A tryptophan, set in a loop between two helices, was the most distinctive residue of the site studied here. It belonged to a DUF4254 domain-containing protein from Nocardia, and the binder was a nanobody of 122 residues. Every structure and every effect on binding described below was predicted by computation, and none was measured.

The target, possibly one domain of the full protein, had this sequence: MDEFVPPTALQRFRTGHEAGVARQIALPSARELVSALFGRHVAAHPLSRWACQLADLHDPQADPGHVSAAQICDLVHEIDLWIELHVPQHRLGAALHTETLGTVIDHIAATQNRIHAELSGWHGSDCPPLRAAWHRLAELVDSYDDLVHDVVRGVRRLPAPARGG

The starting nanobody, numbered sequentially rather than by an antibody scheme, was: EVQLQASGGGLVQAGGSLRLSCAASGSNFNPLLMAWYRQSPGKERELVAKSLRGTIDYADSVKGRFTISNDAAKNTVDLQMNSLKPEDTAVYYCNAFARVFPGGRLSMLNVWGQGTQVTVSS

On the target, that tryptophan, Trp122, lay near a largely hydrophobic helical surface that included Val34, Phe38, Leu119, Trp134 and Val141. The nanobody met this site with all three CDR loops and the framework residue Tyr37. Each candidate was made by editing the best design then available, called the reference, and was compared with it.

The first candidate carried F101W in CDR3 and was a better predicted binder than the starting design. Phe101 had touched only the target's Arg31, whereas the tryptophan also reached Val34 and Val141. Elsewhere, the binder's Tyr37 gained a hydrogen bond to the backbone of His123, and its Phe97 met Trp134. The larger ring plausibly covered this edge of the site more fully. This candidate became the reference.

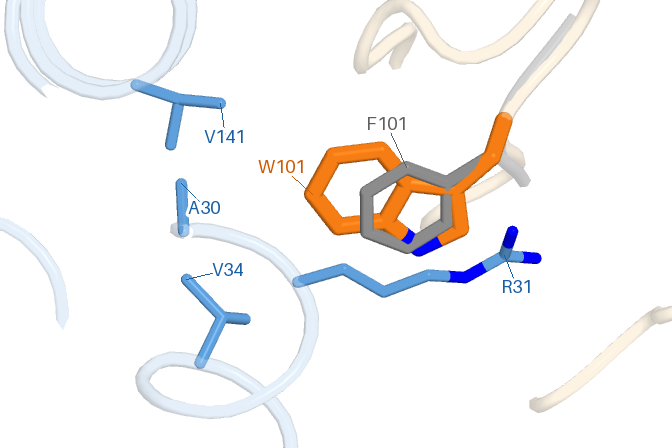
F101W beside the target's Ala30, Arg31, Val34 and Val141, with the old side chain in gray, the new one in orange and target residues in blue. Here and below, any dashes link polar atoms that lie close in one sampled model; some don't hold up in repeat predictions, and the text doesn't count them.

S107I, also in CDR3, left predicted binding about the same. Neither serine nor isoleucine made lasting contact with the target, so the added hydrophobic surface apparently had nothing to cover. The reference was kept.

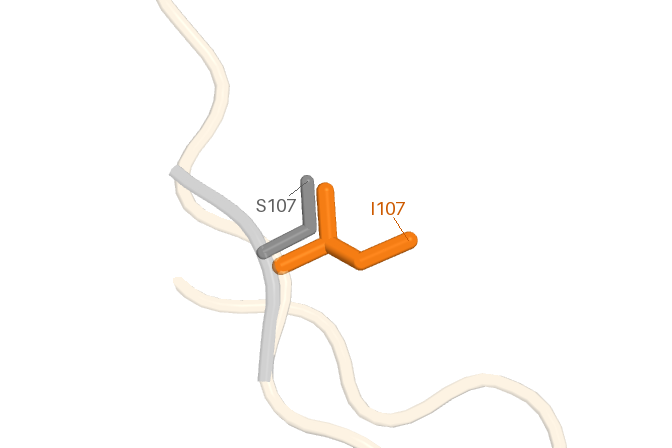
S107I, with no target residue close enough to be drawn.

With L52F in CDR2, the calculation showed no clear preference. Phenylalanine lay against the same target residues as leucine, namely His116, Leu119 and Ser120, while the binder's neighboring Arg53 lost contact with Phe38. The ring fitted but found no new partner, and it was not adopted.

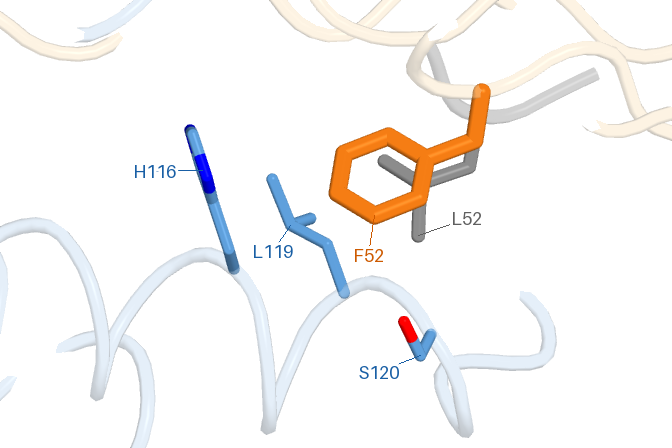
L52F with the target's His116, Leu119 and Ser120.

The CDR1 edit P31L was predicted to bind about as tightly as the reference. Proline had only grazed the target's Phe38, and the leucine formed a backbone hydrogen bond with Arg40. The binder's Asn28 gained a hydrogen bond to the target's Arg31, but its Leu33, Tyr37 and Arg53 each gave up an interaction. These changes may have offset one another, and proline stayed.

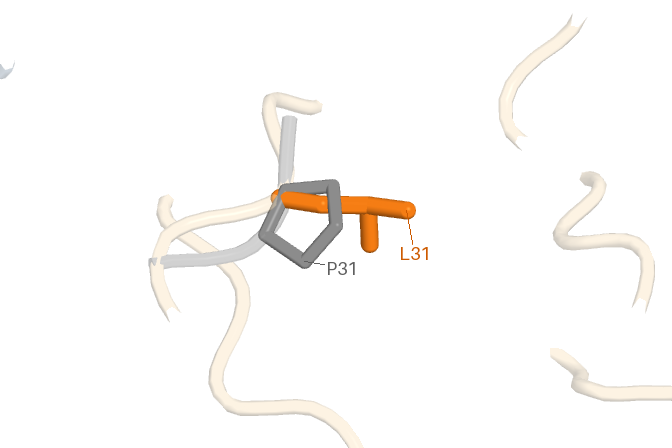
P31L, shown without target residues because none lies near enough.

K50Y and R53N, made together in CDR2, gave a far poorer predicted binder. In the reference, Lys50 donated hydrogen bonds to the backbone of the target's Leu119, Ser120 and Trp122, while Arg53 bonded to the backbone of Phe38 and rested against Phe38 and His116. The candidate could not be placed reliably on the target. A lysine ammonium group suits the carbonyl oxygens exposed where a helix ends, and tyrosine would be a poor substitute, but either edit could have contributed. Both were discarded.

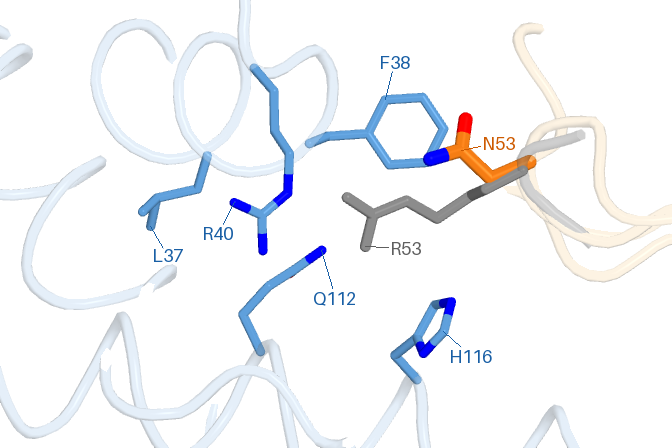
R53N, with the variant laid onto the earlier design's pose, near the target's Leu37, Phe38, Arg40, Gln112 and His116.

The pairing of N30R in CDR1 with K50F was strongly disfavored by the calculation. Again, no dependable binding arrangement emerged. Asn30 had held no persistent contact in the reference, whereas phenylalanine at position 50 could supply none of the lysine's hydrogen bonds. Loss of Lys50 was common to this candidate and the previous one, making it the likeliest cause, although it was never tested alone. The reference stood.

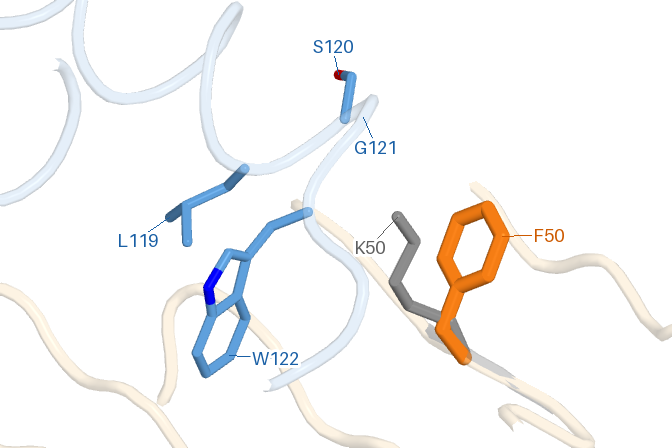
K50F, with the variant superimposed on the earlier design's pose, beside the target's Leu119, Ser120, Gly121 and Trp122.

Combining L32Y in CDR1 with L52F made little difference to predicted binding. Tyr32 kept the leucine's contacts with the target's Phe38 and Leu119 and added Trp134, while Phe52 again reproduced the contacts of Leu52. However, the binder's Phe97 parted from Trp134, its Leu33 parted from Trp122, and its Tyr37 lost the bond to His123. Contact seemed to have been redistributed rather than increased, and neither edit was retained.

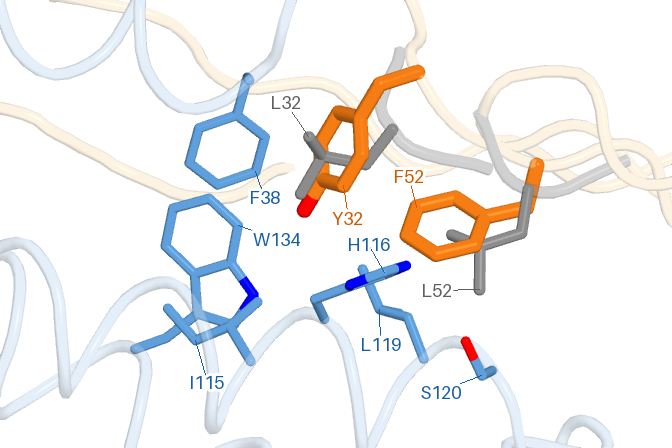
L32Y and L52F among the target's Phe38, Ile115, His116, Leu119, Ser120 and Trp134.

The W101Q candidate was predicted to bind more weakly. The tryptophan had spanned the target's Arg31, Val34 and Val141, and with glutamine the position of the nanobody became uncertain. A flexible, polar amide was probably ill suited to replace a broad ring on this surface, so tryptophan remained.

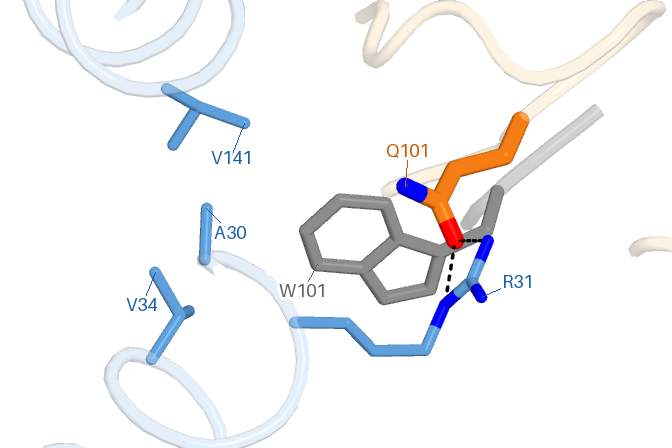
W101Q near the target's Ala30, Arg31, Val34 and Val141.

W101Y, at the same position, was roughly the equal of the reference as a predicted binder. Tyrosine touched the target's Arg31 but neither valine, and the binder's Lys50 gained contact with Ser120. The valine contacts were therefore apparently dispensable. Taken together, the variants suggested that a large aromatic group mattered here, although the contacts did not explain why tyrosine matched tryptophan when phenylalanine had not. The reference was unchanged.

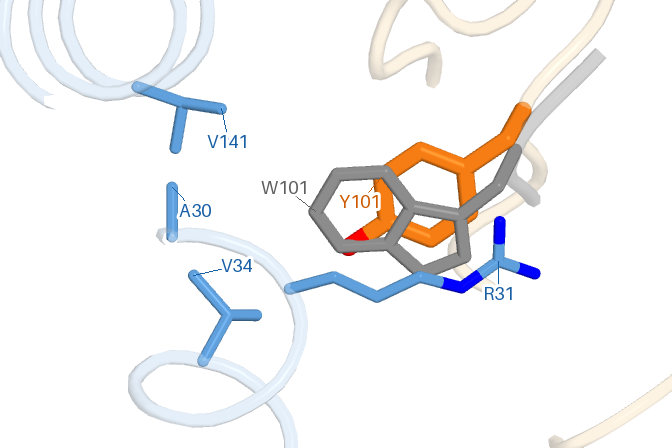
W101Y with the target's Ala30, Arg31, Val34 and Val141.

L52V in CDR2 and R99A in CDR3 together yielded a candidate predicted to bind more tightly. Valine kept the target's His116 and Leu119 but gave up Ser120, which the binder's Lys50 now touched. Arg99 had lain across Val34 and Phe38 and formed a hydrogen bond with Gln112, and of these alanine kept only Phe38. The bond from the binder's Tyr37 to His123 was also lost.

The gain thus came despite lost contacts. Removing a long, charged side chain from a hydrophobic patch may have helped, particularly as Arg99 had been close to the target's like-charged Arg40 in the starting design. Neither edit was tested alone, so the credit could not be divided. Both passed into the new reference.

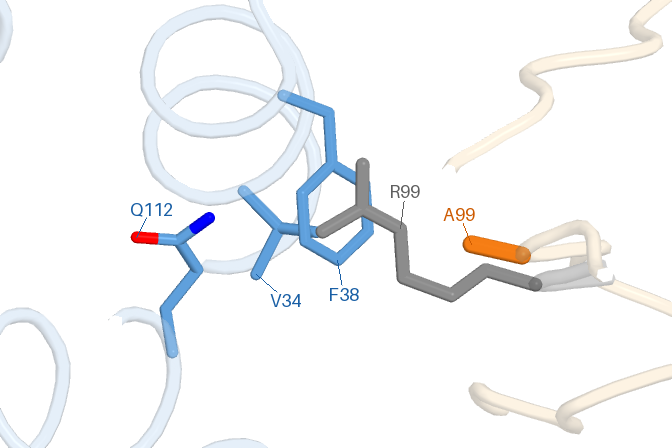
R99A beside the target's Val34, Phe38 and Gln112.

L33W in CDR1, combined with V52F, was disfavored by the calculation. Trp33 added the target's Ser120 to the existing Leu119 contact, while Phe52 kept His116 but exchanged Leu119 for Phe38. The binder's Pro31 gained a backbone hydrogen bond with Arg40, and its Arg53 left His116 and formed a salt bridge with the target's Asp56. Meanwhile, the binder's Leu32 lost Leu119 and its Lys50 lost the bond to Trp122.

The two bulky rings may have crowded the center of the interface. Phe52 had been tolerated earlier, which cast suspicion on Trp33 or the combination, though the reference had since changed. Neither edit was kept.

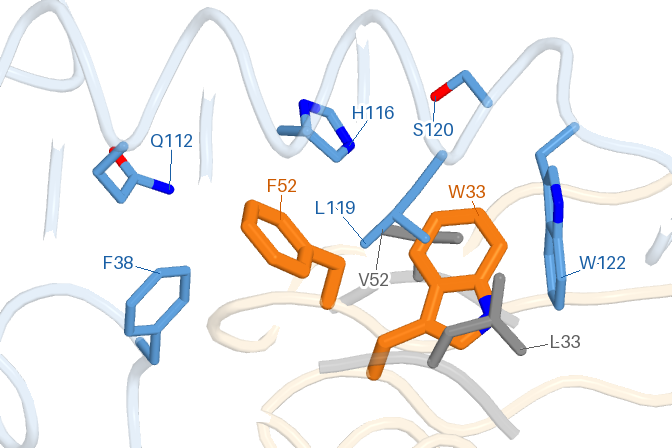
V52F and L33W among the target's Phe38, Gln112, His116, Leu119, Ser120 and Trp122.

For L32F in CDR1, predicted binding was essentially unchanged. Like tyrosine before it, phenylalanine retained the target's Phe38 and Leu119 and extended to Trp134, but the binder's Ala99 lost Phe38. The position appeared to accept a ring without profiting from it, and leucine was retained.

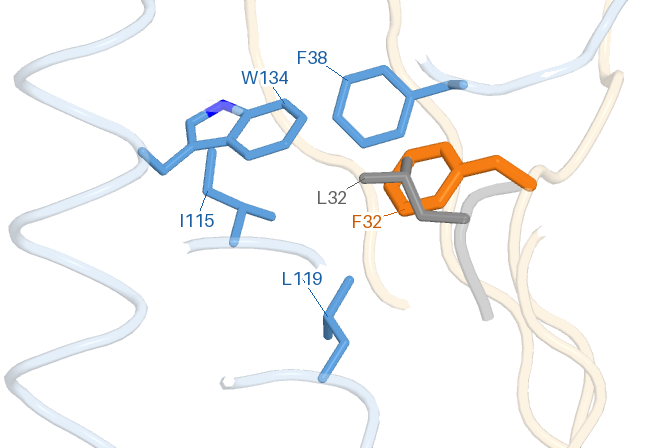
L32F with the target's Phe38, Ile115, Leu119 and Trp134.

The CDR3 edit F97I produced a better predicted binder. Phenylalanine had contacted the target's Leu119, Trp122 and Leu130, and isoleucine kept the first two. The binder's Met108 took over the Leu130 contact, and its Tyr37 regained the hydrogen bond to the His123 backbone. A smaller, branched side chain may have let its neighbors settle more closely around the target's loop. This candidate became the reference.

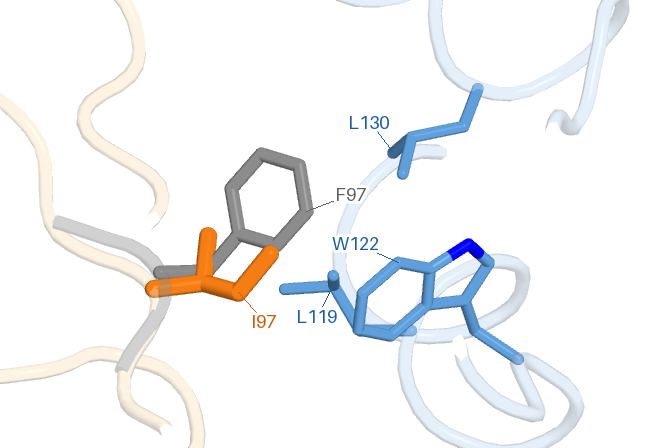
F97I beside the target's Leu119, Trp122 and Leu130.

With L106Y in CDR3, the nanobody was predicted to bind more weakly. Leucine had sat against the target's Trp134, Leu137 and Ala138, whereas tyrosine exchanged Trp134 for Val141. The binder's Ala99 also lost Trp134, and its Met108 lost Leu130. The longer ring probably loosened the fit of CDR3 along this helix, and the edit was dropped.

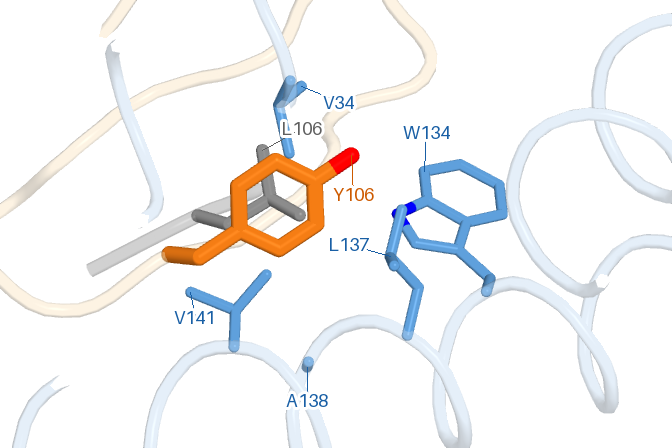
L106Y with the target's Val34, Trp134, Leu137, Ala138 and Val141.

T55D in CDR2 and A98V in CDR3 were jointly neutral in the calculation. Asp55 formed a hydrogen bond with the target's His116, where threonine had had no regular partner, and Val98 lost the alanine's marginal contact with Trp134. The binder's Asn30 engaged Ser35 and Phe38, but its Tyr37 lost contact with His123 and its backbone bonds to His123 and Gly124. Gains on one side may have balanced losses on the other, and the reference was kept.

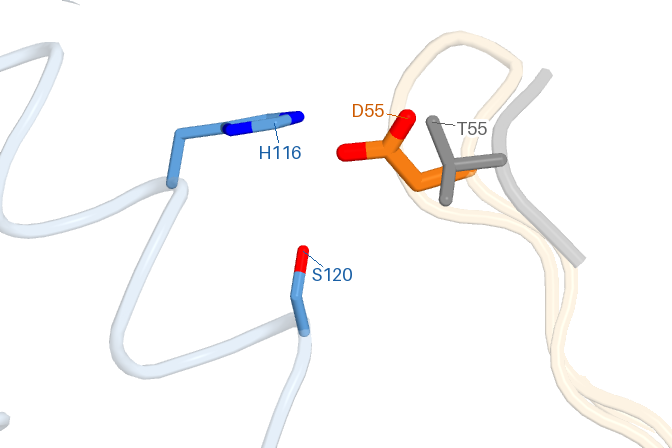
T55D near the target's His116 and Ser120.

N30I in CDR1 gave neither a better nor a poorer predicted binder. Isoleucine touched the target's Ser35, which asparagine had not consistently reached, while the binder's Tyr37 drew back from Gly124 and its Trp101 from Val141. A small polar residue presumably offered little to a hydrophobic partner, and the edit was not adopted.

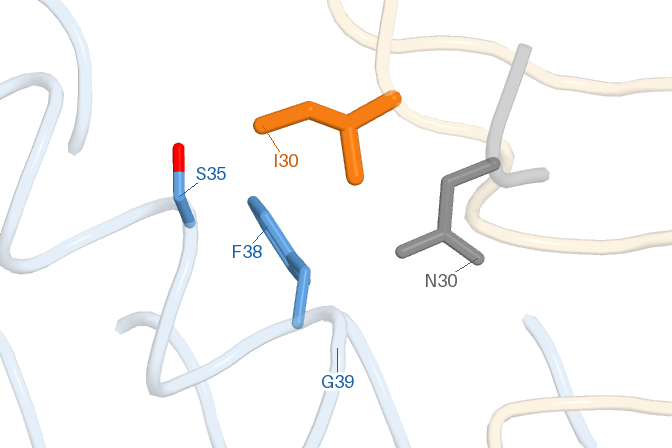
N30I beside the target's Ser35, Phe38 and Gly39.

Predicted binding hardly moved with G54E in CDR2. Neither glycine nor glutamate engaged the target, although the binder's adjacent Arg53 lost its hydrogen bond to the backbone of the target's Leu37. The new charge seemed to find no partner, so glycine stayed.

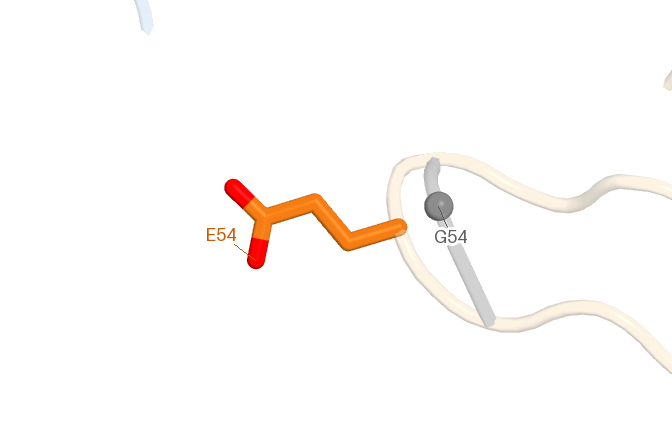
G54E, with no target residue within drawing distance.

T55D on its own was predicted to bind about as well as the reference. Aspartate again formed a hydrogen bond with the target's His116, as did the binder's Arg53, while its Tyr37 lost close contact with Gly124. Such polar bonds may only have replaced bonds to water. The edit was not carried forward.

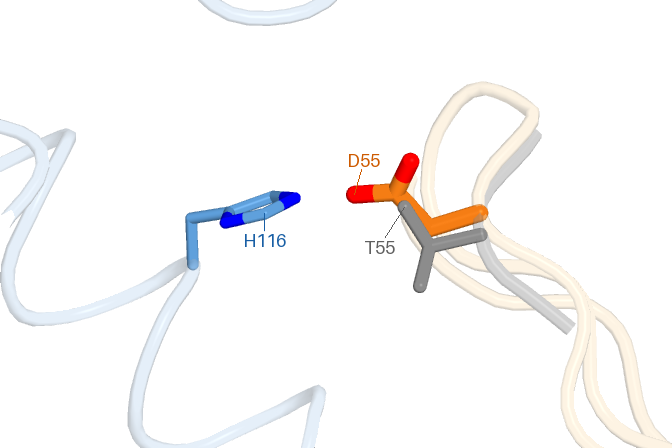
T55D alone, beside the target's His116.

The best design overall was therefore the F97I candidate, which also carried F101W, L52V and R99A. It was a far better predicted binder than the starting nanobody, and its interface was modelled with confidence.

Its sequence was: EVQLQASGGGLVQAGGSLRLSCAASGSNFNPLLMAWYRQSPGKERELVAKSVRGTIDYADSVKGRFTISNDAAKNTVDLQMNSLKPEDTAVYYCNAIAAVWPGGRLSMLNVWGQGTQVTVSS

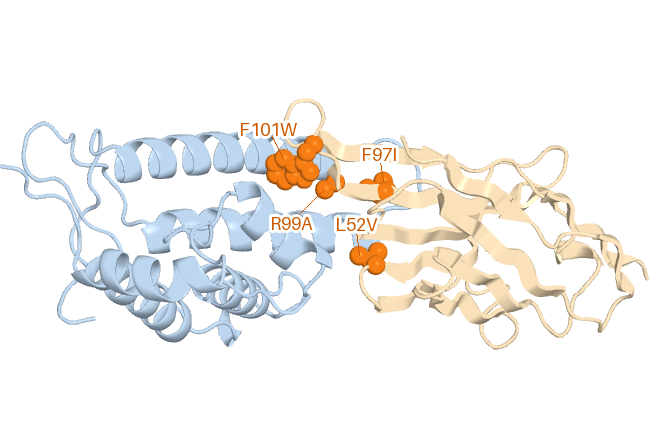
The whole final complex, with the target in pale blue, the binder in pale orange and the side chains that differ from the start as orange spheres.

Overall, the predictions favored a close hydrophobic fit, anchored by hydrogen bonds to the target's backbone. They supported keeping the binder's Lys50 against the backbone of Leu119, Ser120 and Trp122. Its Tyr37 at His123 and Gly124 and the salt bridge from its Arg105 to Asp142 were also part of the final interface, but neither residue was edited. At the edge near the target's Arg31, position 101 was best served by tryptophan or tyrosine.

In the center, the calculation favored modest aliphatic side chains on the binder: isoleucine at 97 against Leu119 and Trp122, leucine at 106 beside Trp134, and the pair of valine at 52 and alanine at 99 against Leu119 and Phe38, respectively. Rings at 32, or at 52 alone, were tolerated without benefit, as were the single edits at 30, 31, 54, 55 and 107. The changes the predictions advised against were aromatic replacements for Lys50, seen only alongside other edits, glutamine at 101, tyrosine at 106, and large rings at 33 and 52 together.